Biochemist: The target is a DUF4254 domain-containing protein from Nocardia: MRTSTRTLRPARLTDPSESLFPTGEALLSAIRGHHVGPHPLTSIAYQFGQLHQQQHLHGPARPVCPCRAELSRQTDLWVVDHVPPPHPEATLHSETLATVIDRLAVQQVQAFHLLMNAEPSDPIVHAAWYRLAELVDDYTDLTAAVAHRSRRLPCTARP

The starting binder is a nanobody, numbered sequentially along its chain: EVQLVESGGGLVQPGGSLRLSCAASGFTFSKYYMSWVRQAPGKGLEWIGRISDDGSTKYNPSLESLVTISRDNSKNTLYLQMNSLRAEDTATYYCARIGFRLSSGLFGFFDYWGQGTTVTVSS

Co-folded model of the target and the binder:
């Protein structure tokens, strides 16, 4: 395996017969804690979900481990280590994968909060779920393009 | 595969009570939010209420005093208790699972539905 600094077994997660990225549904399931599969990104998504659930209940003034910055860093490291080099003509996506997953987690926590606190017929509930579906489609399109090397993700963690 | 099977419907007199059950299989029931919905003959779907994975409930305000939703995660079963039933509560009652994606329509966040159980309130 060509992991430059450690001799770990990432091959199972990068097996050509398996998807490089979890599906949007797998991420959403992990964010809710329903099913956290073996892919490292689902474990990260679960932790984003826990972070945002706690902030939703207790407000942003209560720092709890794991922090958003550390989860973003773990995601960026996974990307560097596992995502194949893009084609020279690949277009640059404007956000890191960590930002994309973080946004999915924020939106899902909000959508479920609204569902439990408002009428299903309330336009705000429908709008929240519509927005969640859009973010899932965006994630799906992005990861497909990255896996086909036609898009590239921004490099490295940022403050 | 995901299955939801409602039972417990039937004929009941006005003022009576009835408890409906929904047996769930093919998924980790304890992790999912669940809902009850009904449809009176010739009418549209009416949401009754929902229950979270931790047991918190939210009800349609017009039905709140008449219904109680509960779950038994050890039996993979969702319940609807209905009291003080009236003729207008005659309907087919559906168990539904709240999914992660929106489909079309007003109830688009329900990804699986049972086949329903019919309750008839008649003197």
């Amino acid at each position: 395996m060509r992991t430059s600094t450690r001799t770990l077994r990432p091959a199972r997660l990068t097996d050509p017969s398996e998807s490089l990225f979890p599906t949007g549904e797998a991420l959403l399931s992990a964010i809710r804690g329903h099913h956290v599969g073996p892919h490292p990104l689902t474990s990260i998504a679960y932790q984003f979900g826990q972070l945002h659930q706690q902030q939703h209940l207790h407000g942003p003034a209560r720092p709890v481990c794991p922090c958003r910055a550390e989860l973003s860093r773990q995601t960026d490291l996974w990307v560097v280590d596992h995502v194949p080099p893009p084609h020279p003509e690949a277009t640059l996506h404007s956000e890191t994968l960590a930002t994309v997953i973080d946004r999915l987690a924020v939106q899902q926590v909000q959508a479920f909060h609204l569902l439990m606190n408002a009428e299903p017929s309330d336009p705000i509930v429908h709008a929240a779920w519509y927005r969640l579906a859009e973010l899932v489609d965006d994630y799906t399109d992005l990861t497909a393009a990255v896996a086909h090397r036609s898009r590239r993700l921004p490099c490295t963690a940022r403050p | 595969e995901v299955q939801l099977v409602e039972s417990g419907g039937g004929l009941v007199q006005p003022g009576g009570s009835l408890r409906l059950s929904c047996a769930a299989s093919g998924f980790t029931f304890s992790k999912y939010y669940m809902s009850w919905v009904r449809q009176a003959p010739g009418k549209g779907l009416e949401w009754i209420g929902r229950i979270s994975d931790d047991g918190s409930t939210k009800y349609n305000p017009s039905l709140e005093s008449l219904v109680t939703i509960s779950r038994d995660n050890s039996k993979n079963t969702l319940y609807l208790q209905m009291n003080s039933l009236r003729a207008e509560d005659t309907a087919t009652y559906y168990c539904a699972r709240i999914g992660f994606r929106l489909s079309s329509g007003l109830f688009g966040f329900f990804d699986y539905w049972g086949q329903g159980t019919t309750v008839t309130v008649s003197s």

Structural biologist: All structures and binding effects here are computed predictions that experiments would have to confirm.

Biochemist: Binder Y33, in CDR1, hydrogen-bonds to target R32 and lies against F112 and M116. What happens to binding with Y33R?

Structural biologist: It probably deteriorates, so the starting design remains our template. No reliable pose emerges, but arginine may be repelled by target R32.

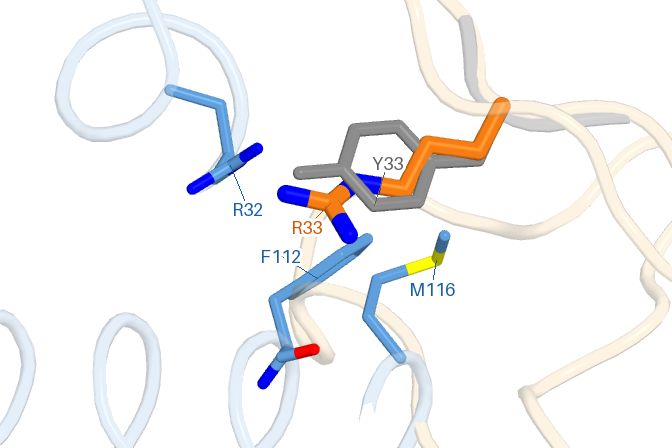
Y33R overlaid on the template's pose, with the old side chain gray, the new orange, and target R32, F112 and M116 blue. Throughout, dashed lines are the polar contacts of just the one model drawn; the discussion ignores those that don't recur across predictions.

Biochemist: Binder K31 hydrogen-bonds through backbone to target H34, while T57 and G105 graze target M116 and H126, respectively. Does K31L/T57D/G105S weaken or strengthen the association?

Structural biologist: It is predicted to weaken it. The binding geometry is uncertain, and no single substitution can be blamed.

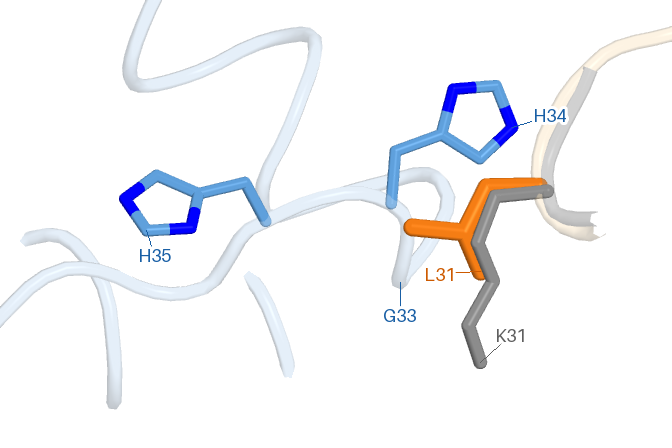
K31L overlaid on the template's pose, near target G33, H34 and H35.

Biochemist: Binder F107, in CDR3, has no consistent target contact. If we make F107P, do we lose affinity?

Structural biologist: No, predicted affinity rises greatly, and this becomes the template. Proline makes no lasting contact either, but binder R101 gains a salt bridge to target E25, and binder K58 and P61 replace F109 against target P120. Proline restricts the backbone, so it may favor a loop shape that suits binding.

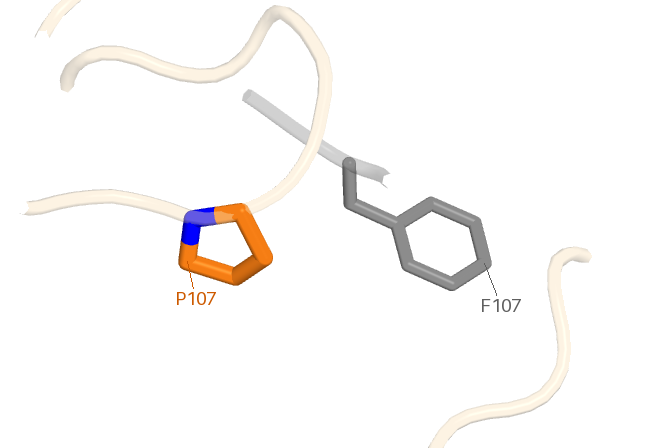
F107P, with no target residue close enough to draw.

Biochemist: Binder S52 and K58 touch target M116, K58 also meets P120, and binder I98 contacts target L115 and W129. With S52Y/K58Q/I98W, is binding tightened or loosened?

Structural biologist: Greatly loosened, by the look of the prediction. There is no dependable pose, though the larger aromatics might crowd this patch.

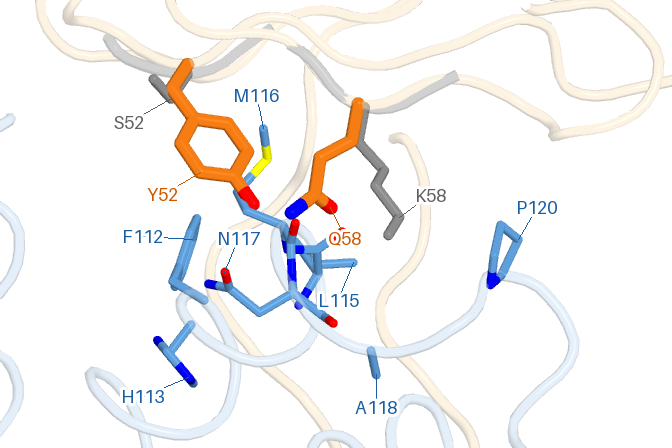
K58Q and S52Y overlaid on the template's pose, near target L115, M116 and P120.

Biochemist: Binder L106, in CDR3, has no persistent contact in this template. What happens to binding with L106S?

Structural biologist: It probably deteriorates sharply, and the binder cannot be placed reliably. Direct contacts don't explain this loss.

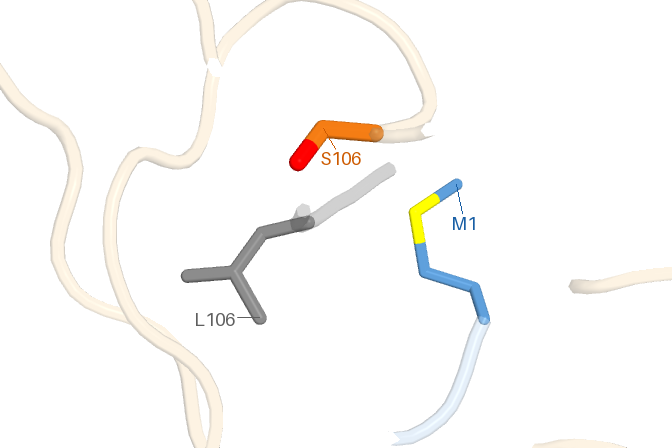
L106S, with target M1.

Biochemist: In CDR2, R50 hydrogen-bonds to the target's L115 backbone and touches L115 and M116, while S56 brushes M116. Binder F100 rests on target E25, L28 and S29. Does R50M/S56N/F100L weaken or strengthen the association?

Structural biologist: It strengthens it in the prediction, and all three enter the template. M50 keeps the packing without the hydrogen bond, and N56 still only brushes M116. L100 nestles among target L28, S29, R32 and H34, with a backbone hydrogen bond to Q108. Binder K58 now bonds to the target's L115 backbone, and binder R101 adds a salt bridge to target D137. Leucine may seat CDR3 better, but the substitutions' contributions cannot be separated.

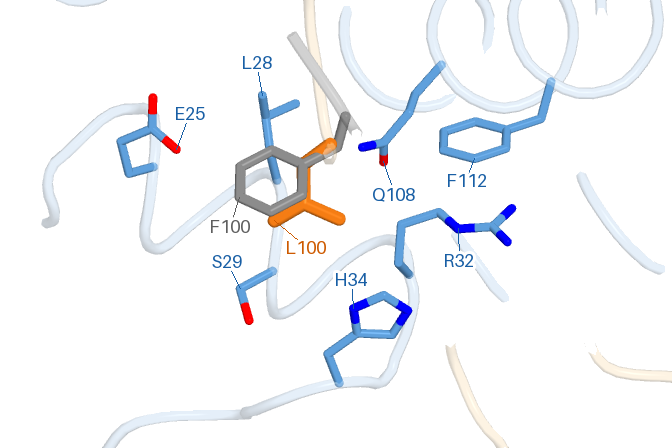
F100L among target L28, S29, R32, H34 and Q108.

Biochemist: Binder Y32 hydrogen-bonds to target H34, R101 pairs with target E25 and D137, and L102 lies on target W129 and Y130. If we make Y32H/R101D/L102W, do we lose affinity?

Structural biologist: Yes, predicted affinity falls steeply, leaving no trustworthy pose. Aspartate facing acidic partners is a plausible cause, though the other substitutions may contribute.

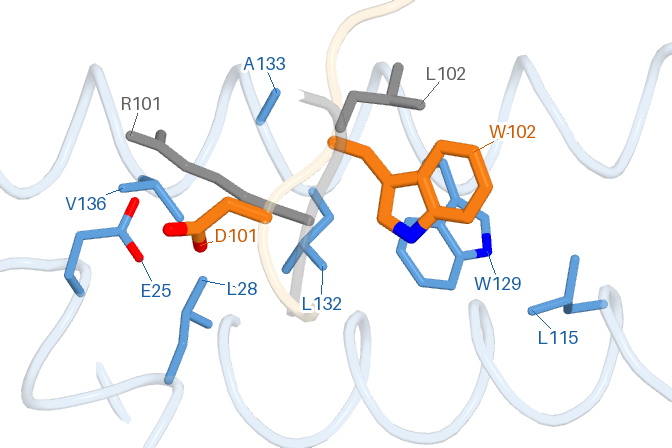
L102W and R101D overlaid on the template's pose, near target E25, L28, W129 and V136.

Biochemist: Binder K58 hydrogen-bonds to the target backbone at L115 and A118. In CDR3, F109 contacts target L115, V125, H126 and W129, and Y112 touches target R6. With K58V/F109V/Y112D, is binding tightened or loosened?

Structural biologist: Much loosened, according to the model. The new contacts are unclear, but valine cannot supply lysine's side-chain hydrogen bonds or fill a phenyl ring's space, and either loss could matter.

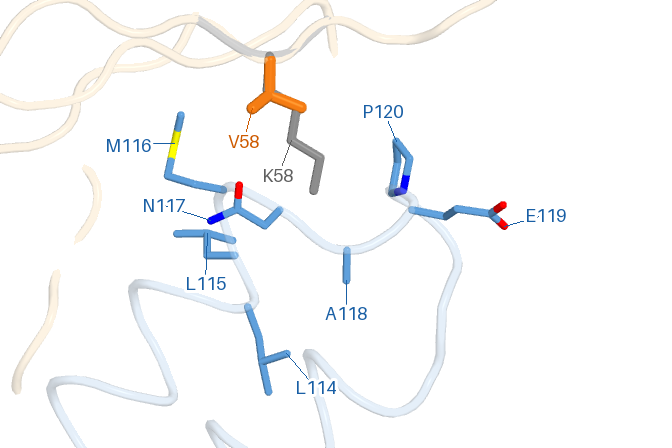
K58V overlaid on the template's pose, beside target L115, M116, A118 and P120.

Biochemist: Binder N56 skims target M116, L100 sits by target L28, S29, R32, H34 and Q108, and Y112 meets target R6. What happens to binding with N56M/L100Y/Y112L?

Structural biologist: It probably deteriorates greatly. M56 remains peripheral, Y100 retains only target L28 and S29, and L112 has no stable contact. Binder Y32 also loses its hydrogen bond to target H34. Position 100 may suit leucine better than an aromatic ring, although no design isolates that.

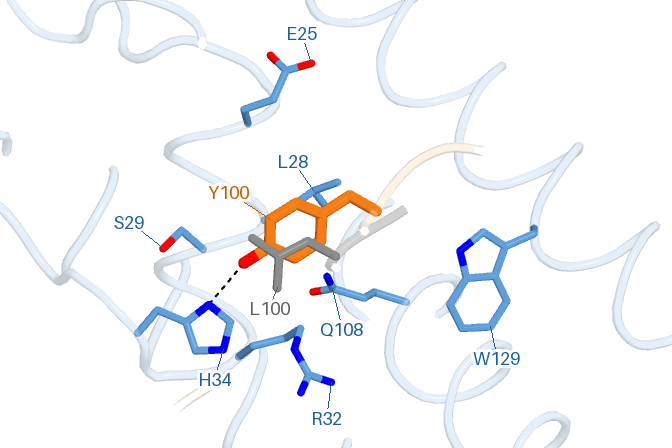
L100Y among target L28, S29, R32, H34 and Q108.

Biochemist: Binder M50 lies against target L115 and M116, Y59 grazes target P120, and D111 has no regular partner. Does M50V/Y59M/D111W weaken or strengthen the association?

Structural biologist: It is expected to weaken it severely, with no settled pose. Valine may be too short to replace methionine, or the other changes may disturb the loops.

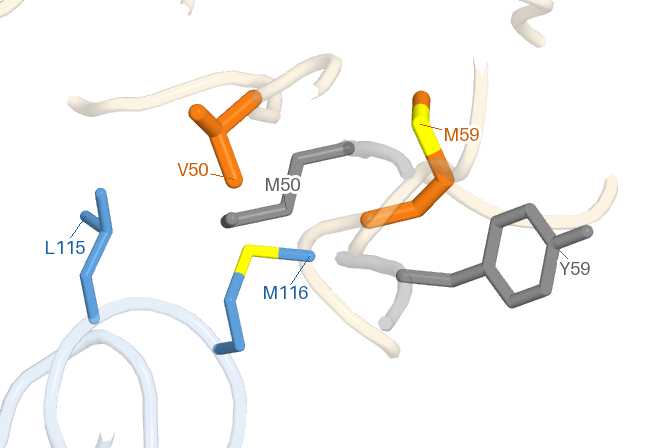
M50V and Y59M, with target L115 and M116.

Biochemist: Binder Y32 bonds to target H34, Y59 skims target P120, and R101 bridges target E25 and D137. If we make Y32K/Y59L/R101G, do we lose affinity?

Structural biologist: Yes, computed affinity drops heavily. The pose is unresolved, but glycine cannot form those salt bridges and may also make CDR3 too flexible.

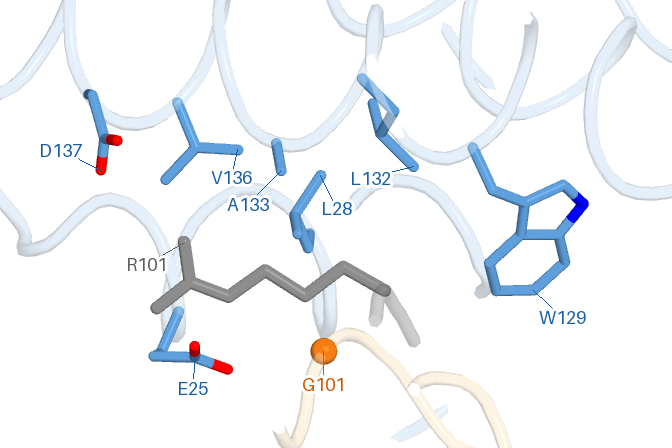
R101G overlaid on the template's pose, near target E25, L28, V136 and D137.

Biochemist: In CDR1, K31 and Y32 hold target H34, while Y33 touches target F112 and M116. With K31R/Y32W/Y33R, is binding tightened or loosened?

Structural biologist: Greatly loosened in the prediction, with no convincing placement. Y33R was unfavorable alone, which suggests that this nonpolar patch prefers a ring to a charge.

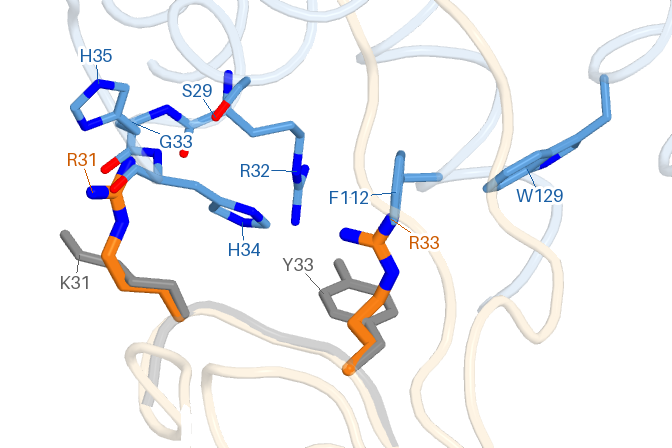
Y33R and K31R overlaid on the template's pose, near target R32, H34 and F112.

Biochemist: Besides its salt bridges, binder R101 leans on target L28 and V136. What happens to binding with R101K?

Structural biologist: It probably deteriorates. Lysine finds no lasting contact, and the pose shifts: binder L100 leaves target S29, R32 and Q108 for W129, L132 and A133. Charge alone seems insufficient; arginine's longer reach and broad guanidinium group may be needed to span target E25 and D137.

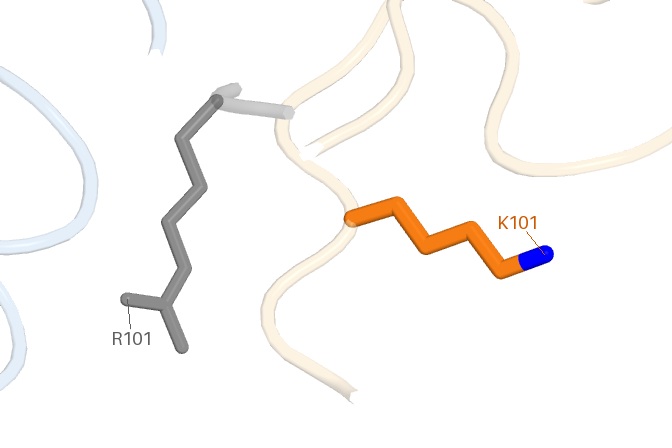
R101K, with the template overlaid on the new pose and no target residue near enough to draw.

Biochemist: Binder Y33 contacts target F112 and M116, L102 contacts target W129 and Y130, and G108 has no consistent partner. Does Y33W/L102I/G108S weaken or strengthen the association?

Structural biologist: It is predicted to strengthen it, and this design becomes the template. W33 additionally reaches target L115, I102 keeps leucine's partners, and S108 hydrogen-bonds to target H126. Binder N56 replaces S52 against target M116. The broader ring and new hydrogen bond could both help, but neither is tested alone.

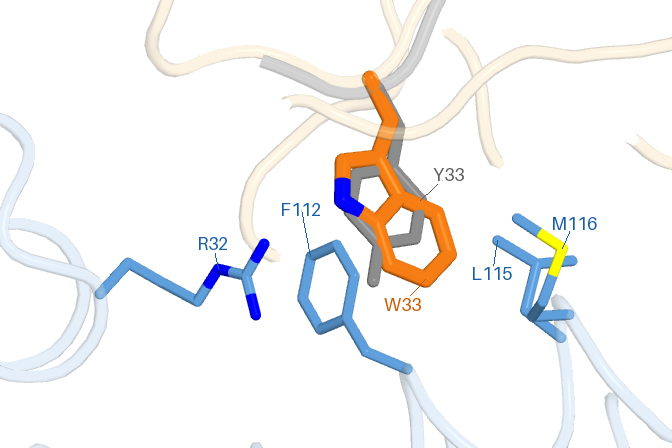
Y33W beside target R32, F112, L115 and M116.

Biochemist: Binder F109 sits against target L115, V125, H126 and W129. If we make F109L, do we lose affinity?

Structural biologist: Yes, modelled affinity falls sharply. Leucine keeps target L115 and W129 and gains P120, but loses V125 and H126. The binder shifts, trading contacts elsewhere too. The flat phenyl ring probably fills this site in a way leucine cannot.

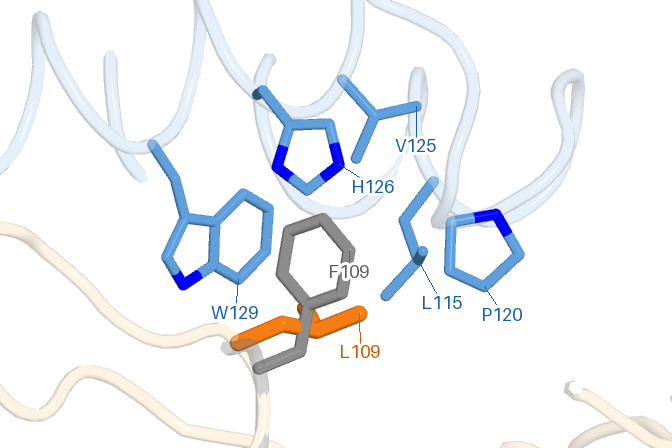
F109L among target L115, P120, V125, H126 and W129.

Biochemist: Binder M50 touches target L115 and M116. With M50Y, is binding tightened or loosened?

Structural biologist: Loosened, by the look of the model. Tyrosine hydrogen-bonds to the target's L115 backbone and touches L115 and P120, but gives up M116. The pose moves, and binder Y32 and S108 lose their hydrogen bonds to target H34 and H126. Accommodating the rigid ring may cost more than its new bond returns.

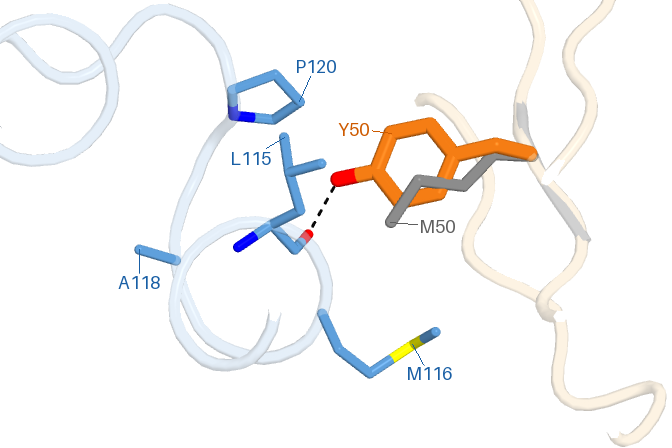
M50Y, with the template overlaid on the new pose, near target L115, M116, A118 and P120.

Biochemist: Which design comes out best overall?

Structural biologist: The one carrying Y33W/R50M/S56N/F100L/L102I/F107P/G108S. It has a confidently modelled interface and is predicted to bind far better than the start: EVQLVESGGGLVQPGGSLRLSCAASGFTFSKYWMSWVRQAPGKGLEWIGMISDDGNTKYNPSLESLVTISRDNSKNTLYLQMNSLRAEDTATYYCARIGLRISSGLPSFFDYWGQGTTVTVSS

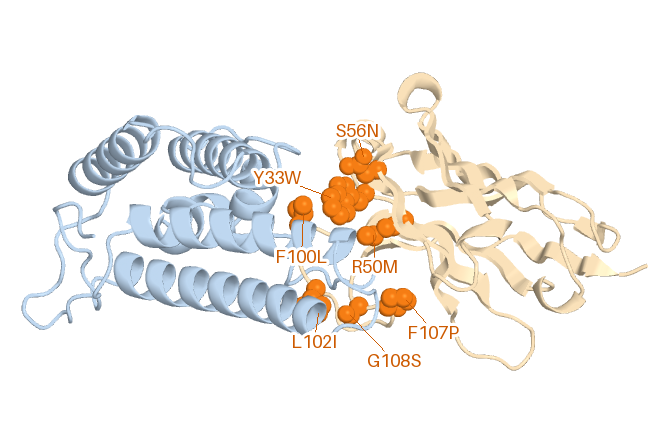
The final complex, with the target pale blue, the binder pale orange and the substituted side chains as orange spheres.

Biochemist: What does this target want from a binder?

Structural biologist: The predictions favor nonpolar cover for target F112, L115, M116 and W129, supplied by a broad aromatic at binder position 33, flexible methionine at 50, phenylalanine at 109 and aliphatic residues at 98 and 102. Leucine at 100 fits beside target L28 and R32.

Around that core, they favor arginine at 101 for target E25 and D137, lysine at 58 for the target backbone, K31 and Y32 for target H34, and serine at 108 for target H126. Proline at 107 and leucine at 106 seem to matter indirectly, perhaps by shaping CDR3.

Single substitutions argue against arginine at 33, tyrosine at 50, lysine at 101, serine at 106 and leucine at 109. Preferences drawn from combined substitutions, such as avoiding aromatics at 100, are less certain.